Interviewer: How does a nanobody grip a mostly helical patch where charged and polar side chains surround a little exposed hydrocarbon? This site belongs to a winged helix-turn-helix transcriptional regulator from Segatella.

The target sequence is: MEQPDLLQVKLTLHIQNEPVNEPVNEPVNERQQAILSTMKQNPSITRENLANKLDVSIATLKRELTSLRKKGYISRRGSDKNGQWIILKNQ

The starting nanobody is: QVQLQESGGGLVQAGGSLRLSCKASGILLRKAIVTWYRQAPGKERELVALITPKGFPFTVDSVKGRFTISRDNVQNTVYLEMNNLKPEDTAVYYCNAFDNRRLASYWGQGTQVTVSS

The two are predicted to dock like this:
Amino acid sequence: MEQPDLLQVKLTLHIQNEPVNEPVNEPVNERQQAILSTMKQNPSITRENLANKLDVSIATLKRELTSLRKKGYISRRGSDKNGQWIILKNQ
Amino acid sequence: QVQLQESGGGLVQAGGSLRLSCKASGILLRKAIVTWYRQAPGKERELVALITPKGFPFTVDSVKGRFTISRDNVQNTVYLEMNNLKPEDTAVYYCNAFDNRRLASYWGQGTQVTVSS
């Protein structure tokens, strides 16, 4: 069987599924730390109010929230309008 | 260009007070997230307090009620008012400013705070 791409796919999947070298917590920058701190003080804060407090556009805030969610720091319970932020990790 | 200058550190007896200042040039602190960190010998640098561009403060639980962060927009200066100081507050205190427009972080050189028992 001359399919080295199949061997490469298997090796890649094995590496991705072995978290032996993963760091304990992925770091956050100062803006992301400010987001987490604000959510801790006001878990019901809307995306709009959070963007206003940080003096950033809503688009910028959404990118930071996506980053924080991918890093495993936050989740959201309930609706976009009436939901709450849940802090999953401490820095 | 951008400079942050901490001052106000020193030696103080336990129970005493100090006010740290972080004065900036080349950046408007009202447009930045300004954070105080501290680092004790042999330990990792840790967050102490921050203030958002709109002026909303946060302090960590270990210093809540004892430390207050504030900003003077006219003087372009952020303060950390430290009351009821304890020996475990002994550290070099650093000011950091994250500028939303430049997407860059700037550090001061640090100021030593020593609390004797």

Designer: It has to cover that hydrocarbon while offering partners to polar groups that lose their water. All structures and binding effects here come from computation, not measurement. Numbering runs sequentially along each chain, without an antibody scheme.

Interviewer: The first trial is Phe58Ile in the binder's CDR2, where the ring rests against target Ser37 and Gln41. What happens?

Designer: It is a better predicted binder and becomes the baseline. Ile58 keeps both neighbors and adds target Thr38, so its branched shape may fit this helix more closely. Elsewhere, binder Ile33 gains target Leu54, though binder Tyr37 loses its hydrogen bond to target Glu30.

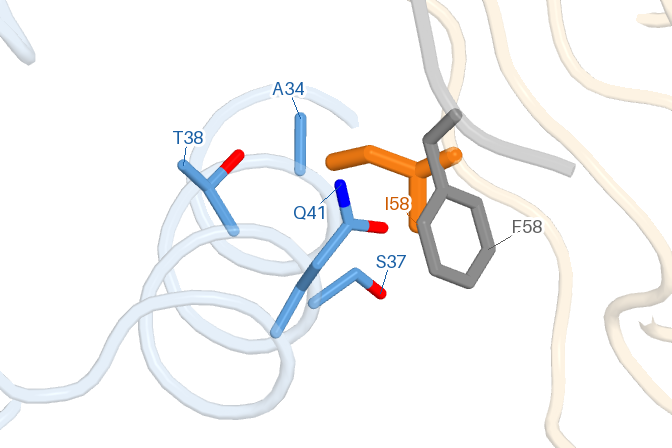
Phe58Ile beside target Ser37, Thr38 and Gln41, with the old side chain gray, the new one orange and target residues blue. Here and below, any dashes link polar atoms that lie close in one sampled model; a bond that most other predictions lack is treated as absent in the text.

Interviewer: And Pro53Ser, replacing a CDR2 proline that lies against target Leu54 and Asp55?

Designer: That gives a far poorer predicted binder. Serine only grazes those residues, and binder Ile33 parts from Leu54. Proline probably supplies both a packing surface and a rigid turn.

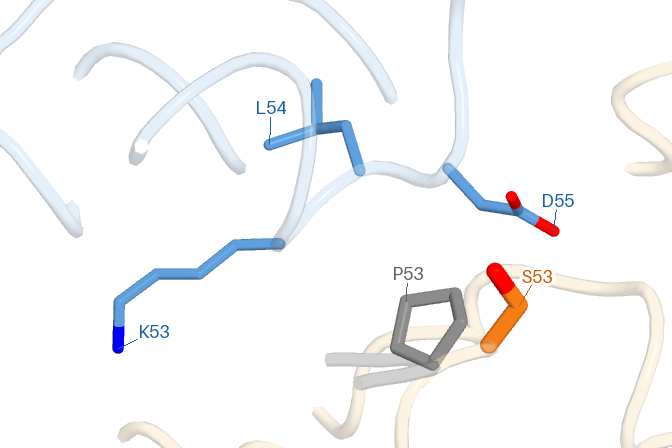
Pro53Ser near target Lys53, Leu54 and Asp55.

Interviewer: In CDR3, Asn100 hydrogen-bonds to target Arg31 and the backbone of target Leu54. What about Asn100Glu?

Designer: The variant is a much poorer predicted binder, with no reliable placement on the target. Although its charge complements arginine, glutamate is longer and cannot donate a hydrogen bond to a backbone carbonyl, which may be the trouble.

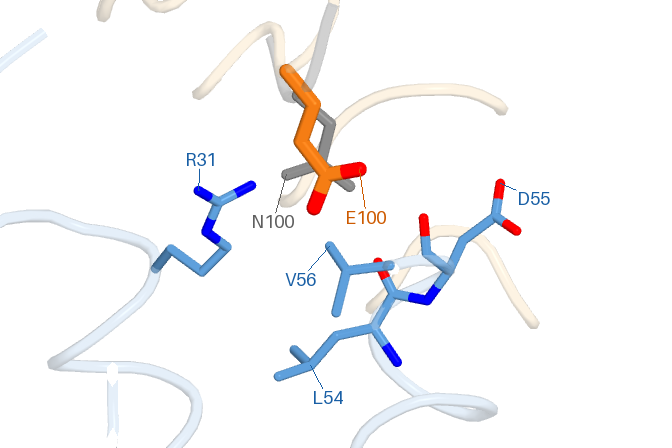
Asn100Glu laid onto the earlier design's pose, with target Arg31, Leu54, Asp55 and Val56.

Interviewer: Leu103, also in CDR3, only brushes target Arg31. How does Leu103Asn fare?

Designer: A better predicted binder results, and Asn103 joins Ile58 in the baseline. It hydrogen-bonds to Arg31, while binder Asn100 gains a bond to the backbone of target Asp55. The smaller side chain may let the loop settle, so its own bond need not be the cause.

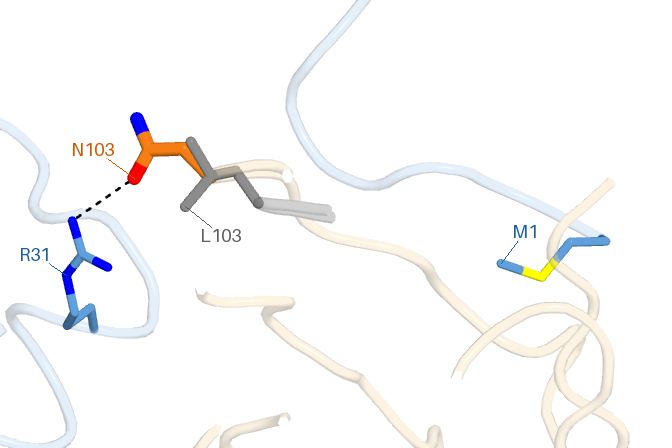
Leu103Asn with target Met1 and Arg31.

Interviewer: On this baseline, binder Pro53 still meets target Leu54 and Asp55. What does Pro53Ser do here?

Designer: Again it makes a far poorer predicted binder. Serine hardly reaches either residue, and binder Asn100 loses its new backbone bond, suggesting that the proline helps position more than its own loop.

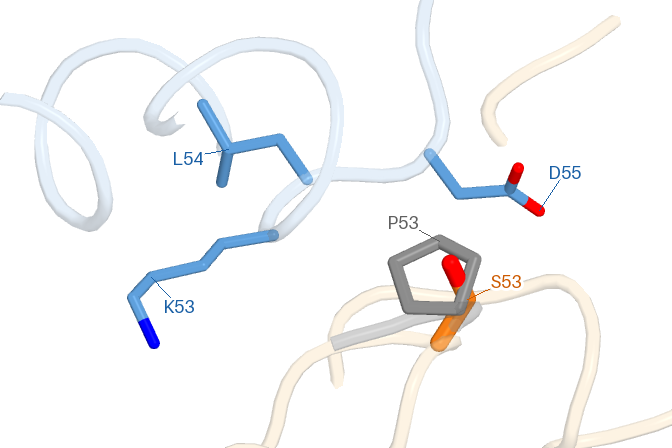
Pro53Ser alongside target Lys53, Leu54 and Asp55.

Interviewer: Phe98Lys replaces a CDR3 ring lying across target Glu30 and Arg31. What follows?

Designer: This is a much poorer predicted binder, and no dependable complex emerges. The ring plausibly covers the hydrocarbon stems of both charged residues, whereas lysine would bring a positive charge toward the arginine.

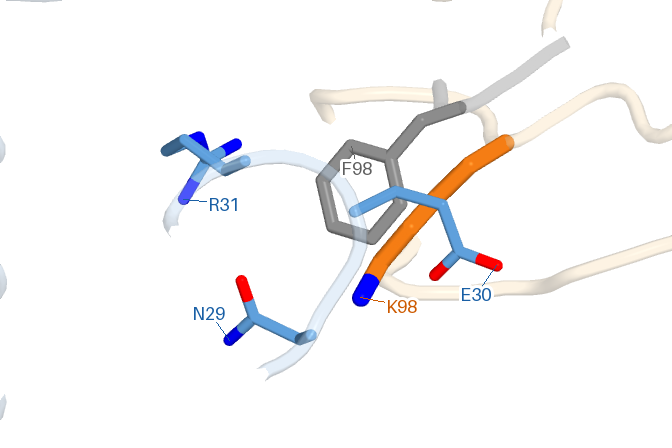
Phe98Lys near target Asn29, Glu30 and Arg31.

Interviewer: Further along CDR3, Ser105 hydrogen-bonds to target Glu30. How about Ser105Tyr?

Designer: It is a far poorer predicted binder, and its position on the target is uncertain. Tyrosine keeps a hydroxyl but holds it much farther out, probably too far for the space serine occupies.

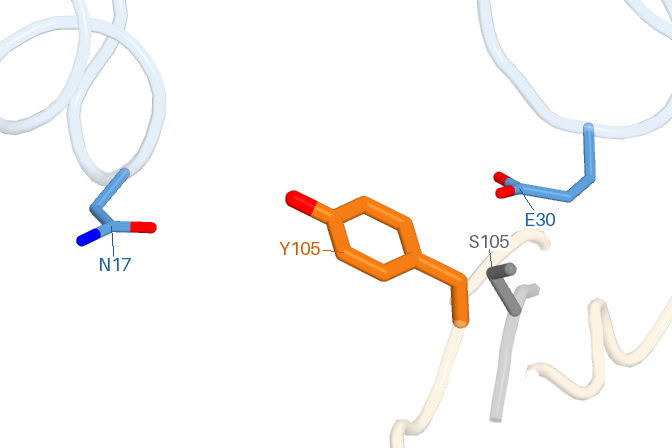
Ser105Tyr with target Asn17 and Glu30.

Interviewer: The next trial pairs Lys54Leu with Ile58Leu in CDR2. The lysine touches target Lys53 and Asp55, and the isoleucine now touches target Ser37 and Thr38.

Designer: Together they make a much poorer predicted binder. Binder Leu54 meets target Asn52 and Lys53, while Leu58 meets target Ser37 and Gln41. A salt bridge also appears between binder Lys31 and target Asp55. Losing the CDR2 charge near Asp55 or changing the branching at 58 could be responsible, but the trial cannot separate them.

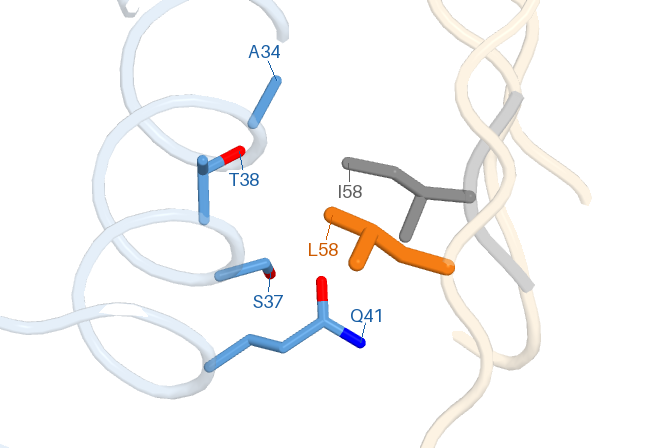
Ile58Leu beside target Ala34, Ser37, Thr38 and Gln41.

Interviewer: Binder Asn100 now bonds to target Arg31 and the backbones of target Leu54 and Asp55. What does Asn100Met give?

Designer: A far poorer predicted binder. Methionine leans on Arg31 but makes none of those bonds, and binder Ile33 and Pro53 both lose target Leu54. Nonpolar contact apparently cannot replace the amide's links.

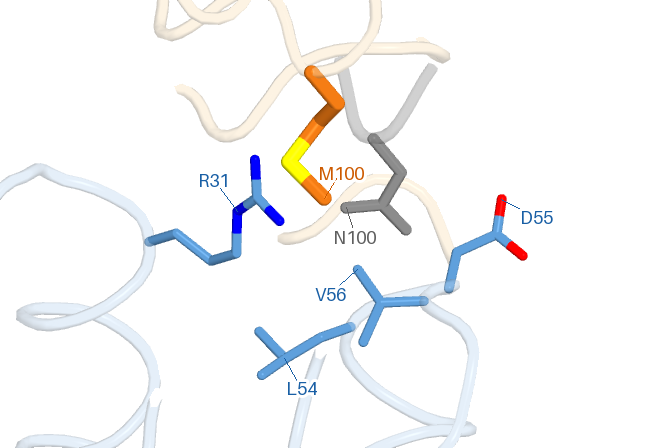
Asn100Met among target Arg31, Leu54, Asp55 and Val56.

Interviewer: And Asn100His, starting from those same hydrogen bonds?

Designer: That too is a much poorer predicted binder. Histidine bonds to target Arg31 and rests against it and Val56, yet misses the backbone. This suggests that the backbone bonds are what set asparagine apart.

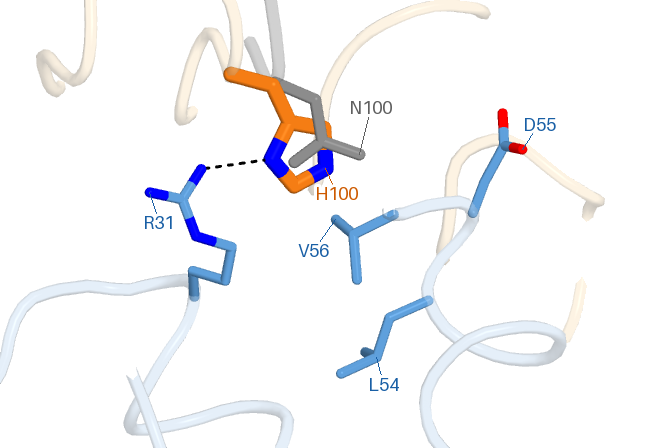
Asn100His among target Arg31, Leu54, Asp55 and Val56.

Interviewer: Thr52Ala and Pro57Ile come together in CDR2. The threonine hydrogen-bonds to the backbone of target Lys53, and the proline skims target Gln41. What is the result?

Designer: The double mutant is a better predicted binder, so both mutations enter the baseline. Ala52 nestles against target Leu54, while Ile57 has no lasting contact. Binder Tyr37 gains a hydrogen bond to target Gln33, and binder Lys54 one to target Asn52, though some packing is lost elsewhere. The loop may be reseating itself, but neither mutation can take the credit alone.

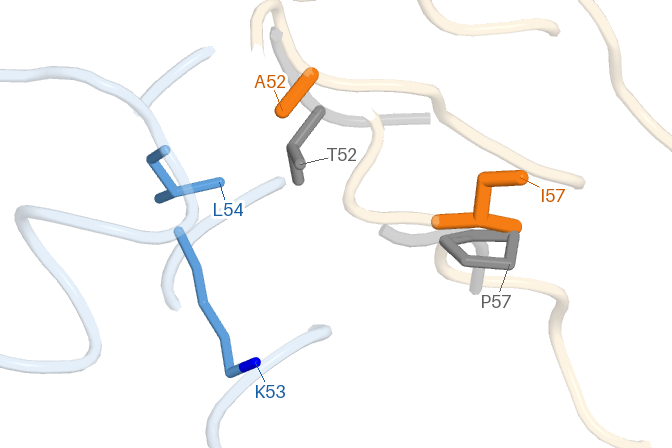
Thr52Ala and Pro57Ile, with target Lys53 and Leu54.

Interviewer: With those in place, binder Phe98 still covers target Glu30 and Arg31. How does Phe98Lys do now?

Designer: It remains a far poorer predicted binder. This time the model puts the lysine close to Arg31, and binder Ile33 and Asn103 both lose their hold on that arginine. Charge repulsion is the likely reason.

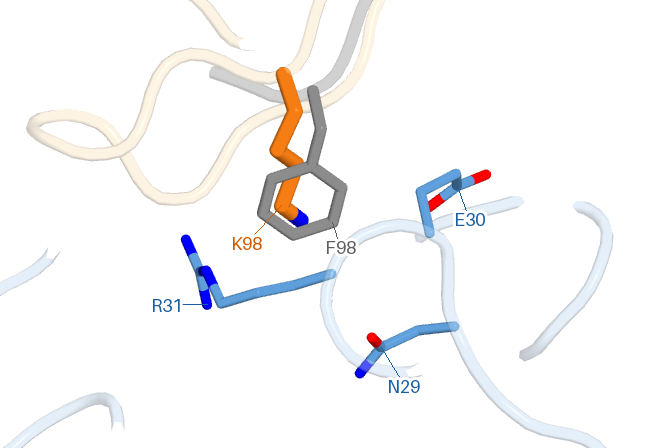
Phe98Lys beside target Asn29, Glu30 and Arg31.

Interviewer: What about Phe98Tyr with Asn100Ile? The ring has those same neighbors, and the asparagine touches target Val56 besides bonding to Arg31 and the backbone.

Designer: The pair yields a much poorer predicted binder. Tyr98 contacts and hydrogen-bonds to target Arg31 but leaves Glu30, and Ile100 lies against target Asp55 and Val56 without hydrogen bonds. Losing asparagine could suffice, given the earlier trials, so tyrosine's own effect is unknown.

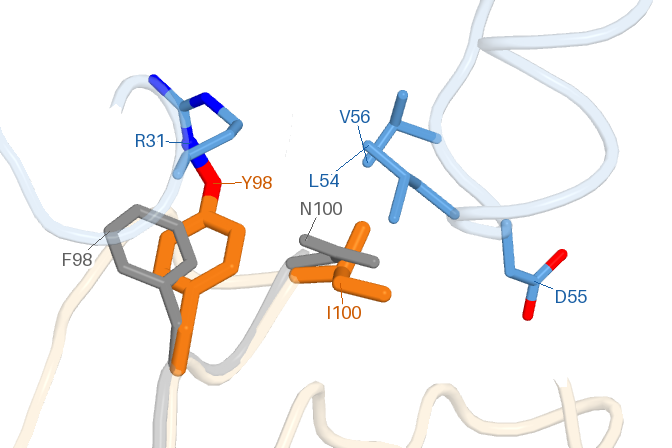
Asn100Ile and Phe98Tyr, with the old binder laid onto the new pose, near target Arg31, Leu54, Asp55 and Val56.

Interviewer: And Phe98His alone, swapping the ring over target Glu30 and Arg31?

Designer: It is a poorer predicted binder, though the drop is smaller than with lysine. Histidine keeps Arg31 but loses Glu30, and binder Ile33 slips off Arg31. A smaller, more polar ring probably covers this surface less well.

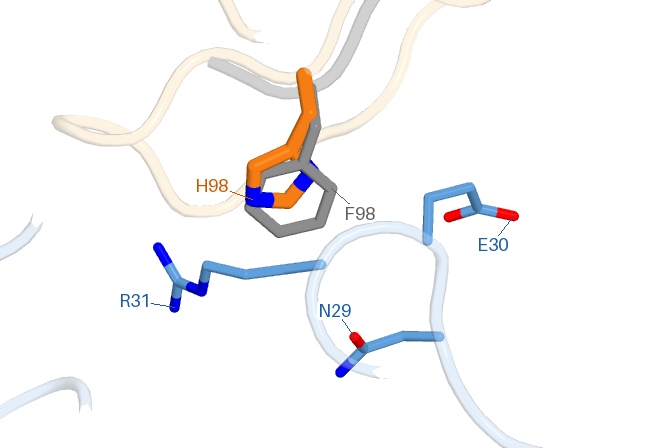
Phe98His near target Asn29, Glu30 and Arg31.

Interviewer: Binder Ile58 currently sits against target Ser37 and Gln41. What comes of Ile58Lys?

Designer: A far poorer predicted binder, with no trustworthy arrangement to inspect. Those neighbors are polar but uncharged, so lysine may be shedding water without finding a countercharge. Target Lys40 nearby could also repel it.

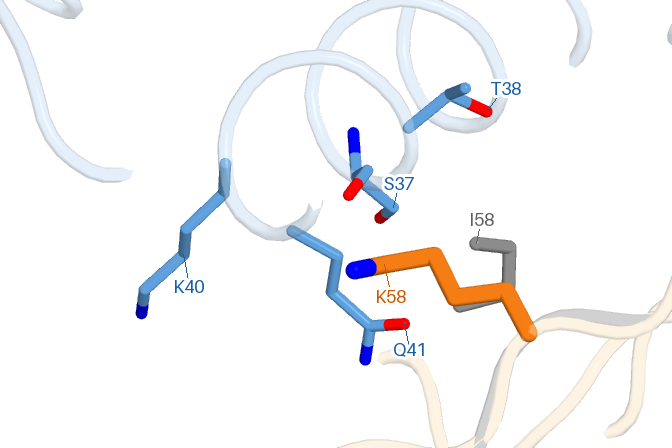
Ile58Lys laid onto the earlier design's pose, with target Ser37, Thr38, Lys40 and Gln41.

Interviewer: Binder Asn103 hydrogen-bonds to target Arg31. What if Asn103Gln lengthens it?

Designer: The result is a poorer predicted binder. Glutamine keeps that bond, but binder Asn100 loses its link to the backbone of target Leu54. The extra methylene may nudge the loop out of place.

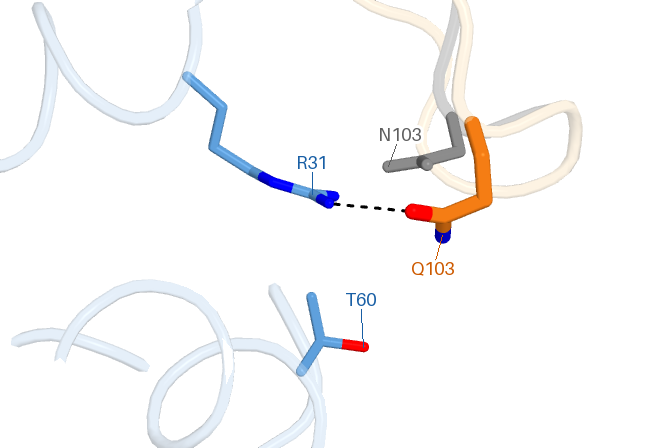
Asn103Gln with target Arg31 and Thr60.

Interviewer: And Asn103Gly, removing the side chain that bonds to target Arg31?

Designer: It is about as good a predicted binder, and the baseline keeps Asn103. Glycine makes no persistent target contact, so that hydrogen bond seems dispensable. Across leucine, glutamine, asparagine and glycine, avoiding bulk is the explanation that fits best.

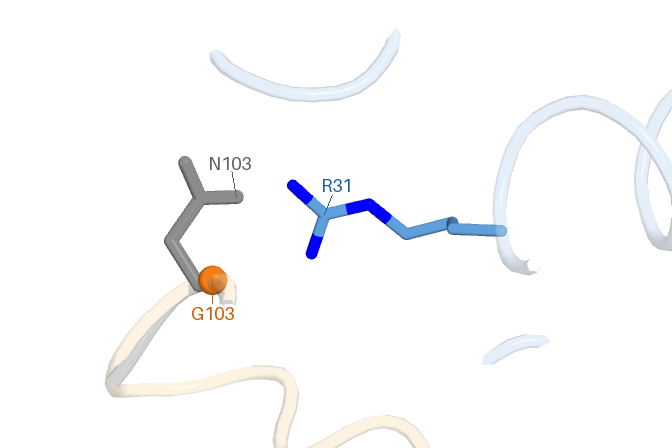
Asn103Gly beside target Arg31.

Interviewer: Which design comes out best overall?

Designer: The one carrying Thr52Ala, Pro57Ile, Phe58Ile and Leu103Asn. It is a far better predicted binder than the start, with a confidently modelled interface.

Its sequence is: QVQLQESGGGLVQAGGSLRLSCKASGILLRKAIVTWYRQAPGKERELVALIAPKGFIITVDSVKGRFTISRDNVQNTVYLEMNNLKPEDTAVYYCNAFDNRRNASYWGQGTQVTVSS

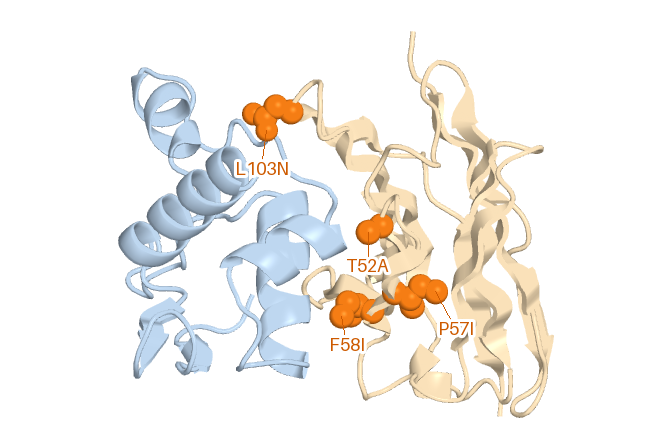
The whole final complex, with the target pale blue, the binder pale orange and side chains that differ from the start as orange spheres.

Interviewer: So what does this target want from a binder?

Designer: Around target Glu30 and Arg31, the predictions favor a CDR3 with phenylalanine at 98 covering both residues, a small hydroxyl at 105, and asparagine at 100 linking Arg31 to the backbone of target Leu54 and Asp55. Position 103 does best with asparagine or glycine.

In CDR2, they favor proline at 53 and isoleucine at 58, the latter against target Ser37 and Gln41. Ala52 and Ile57 are supported only as a pair. Binder Lys54 forms a modelled salt bridge with target Asp55, though no trial isolates its value.

They disfavor lysine at 98 or 58, added bulk at 103 or 105, and any replacement at 100 that gives up the hydrogen bonds to the target's backbone.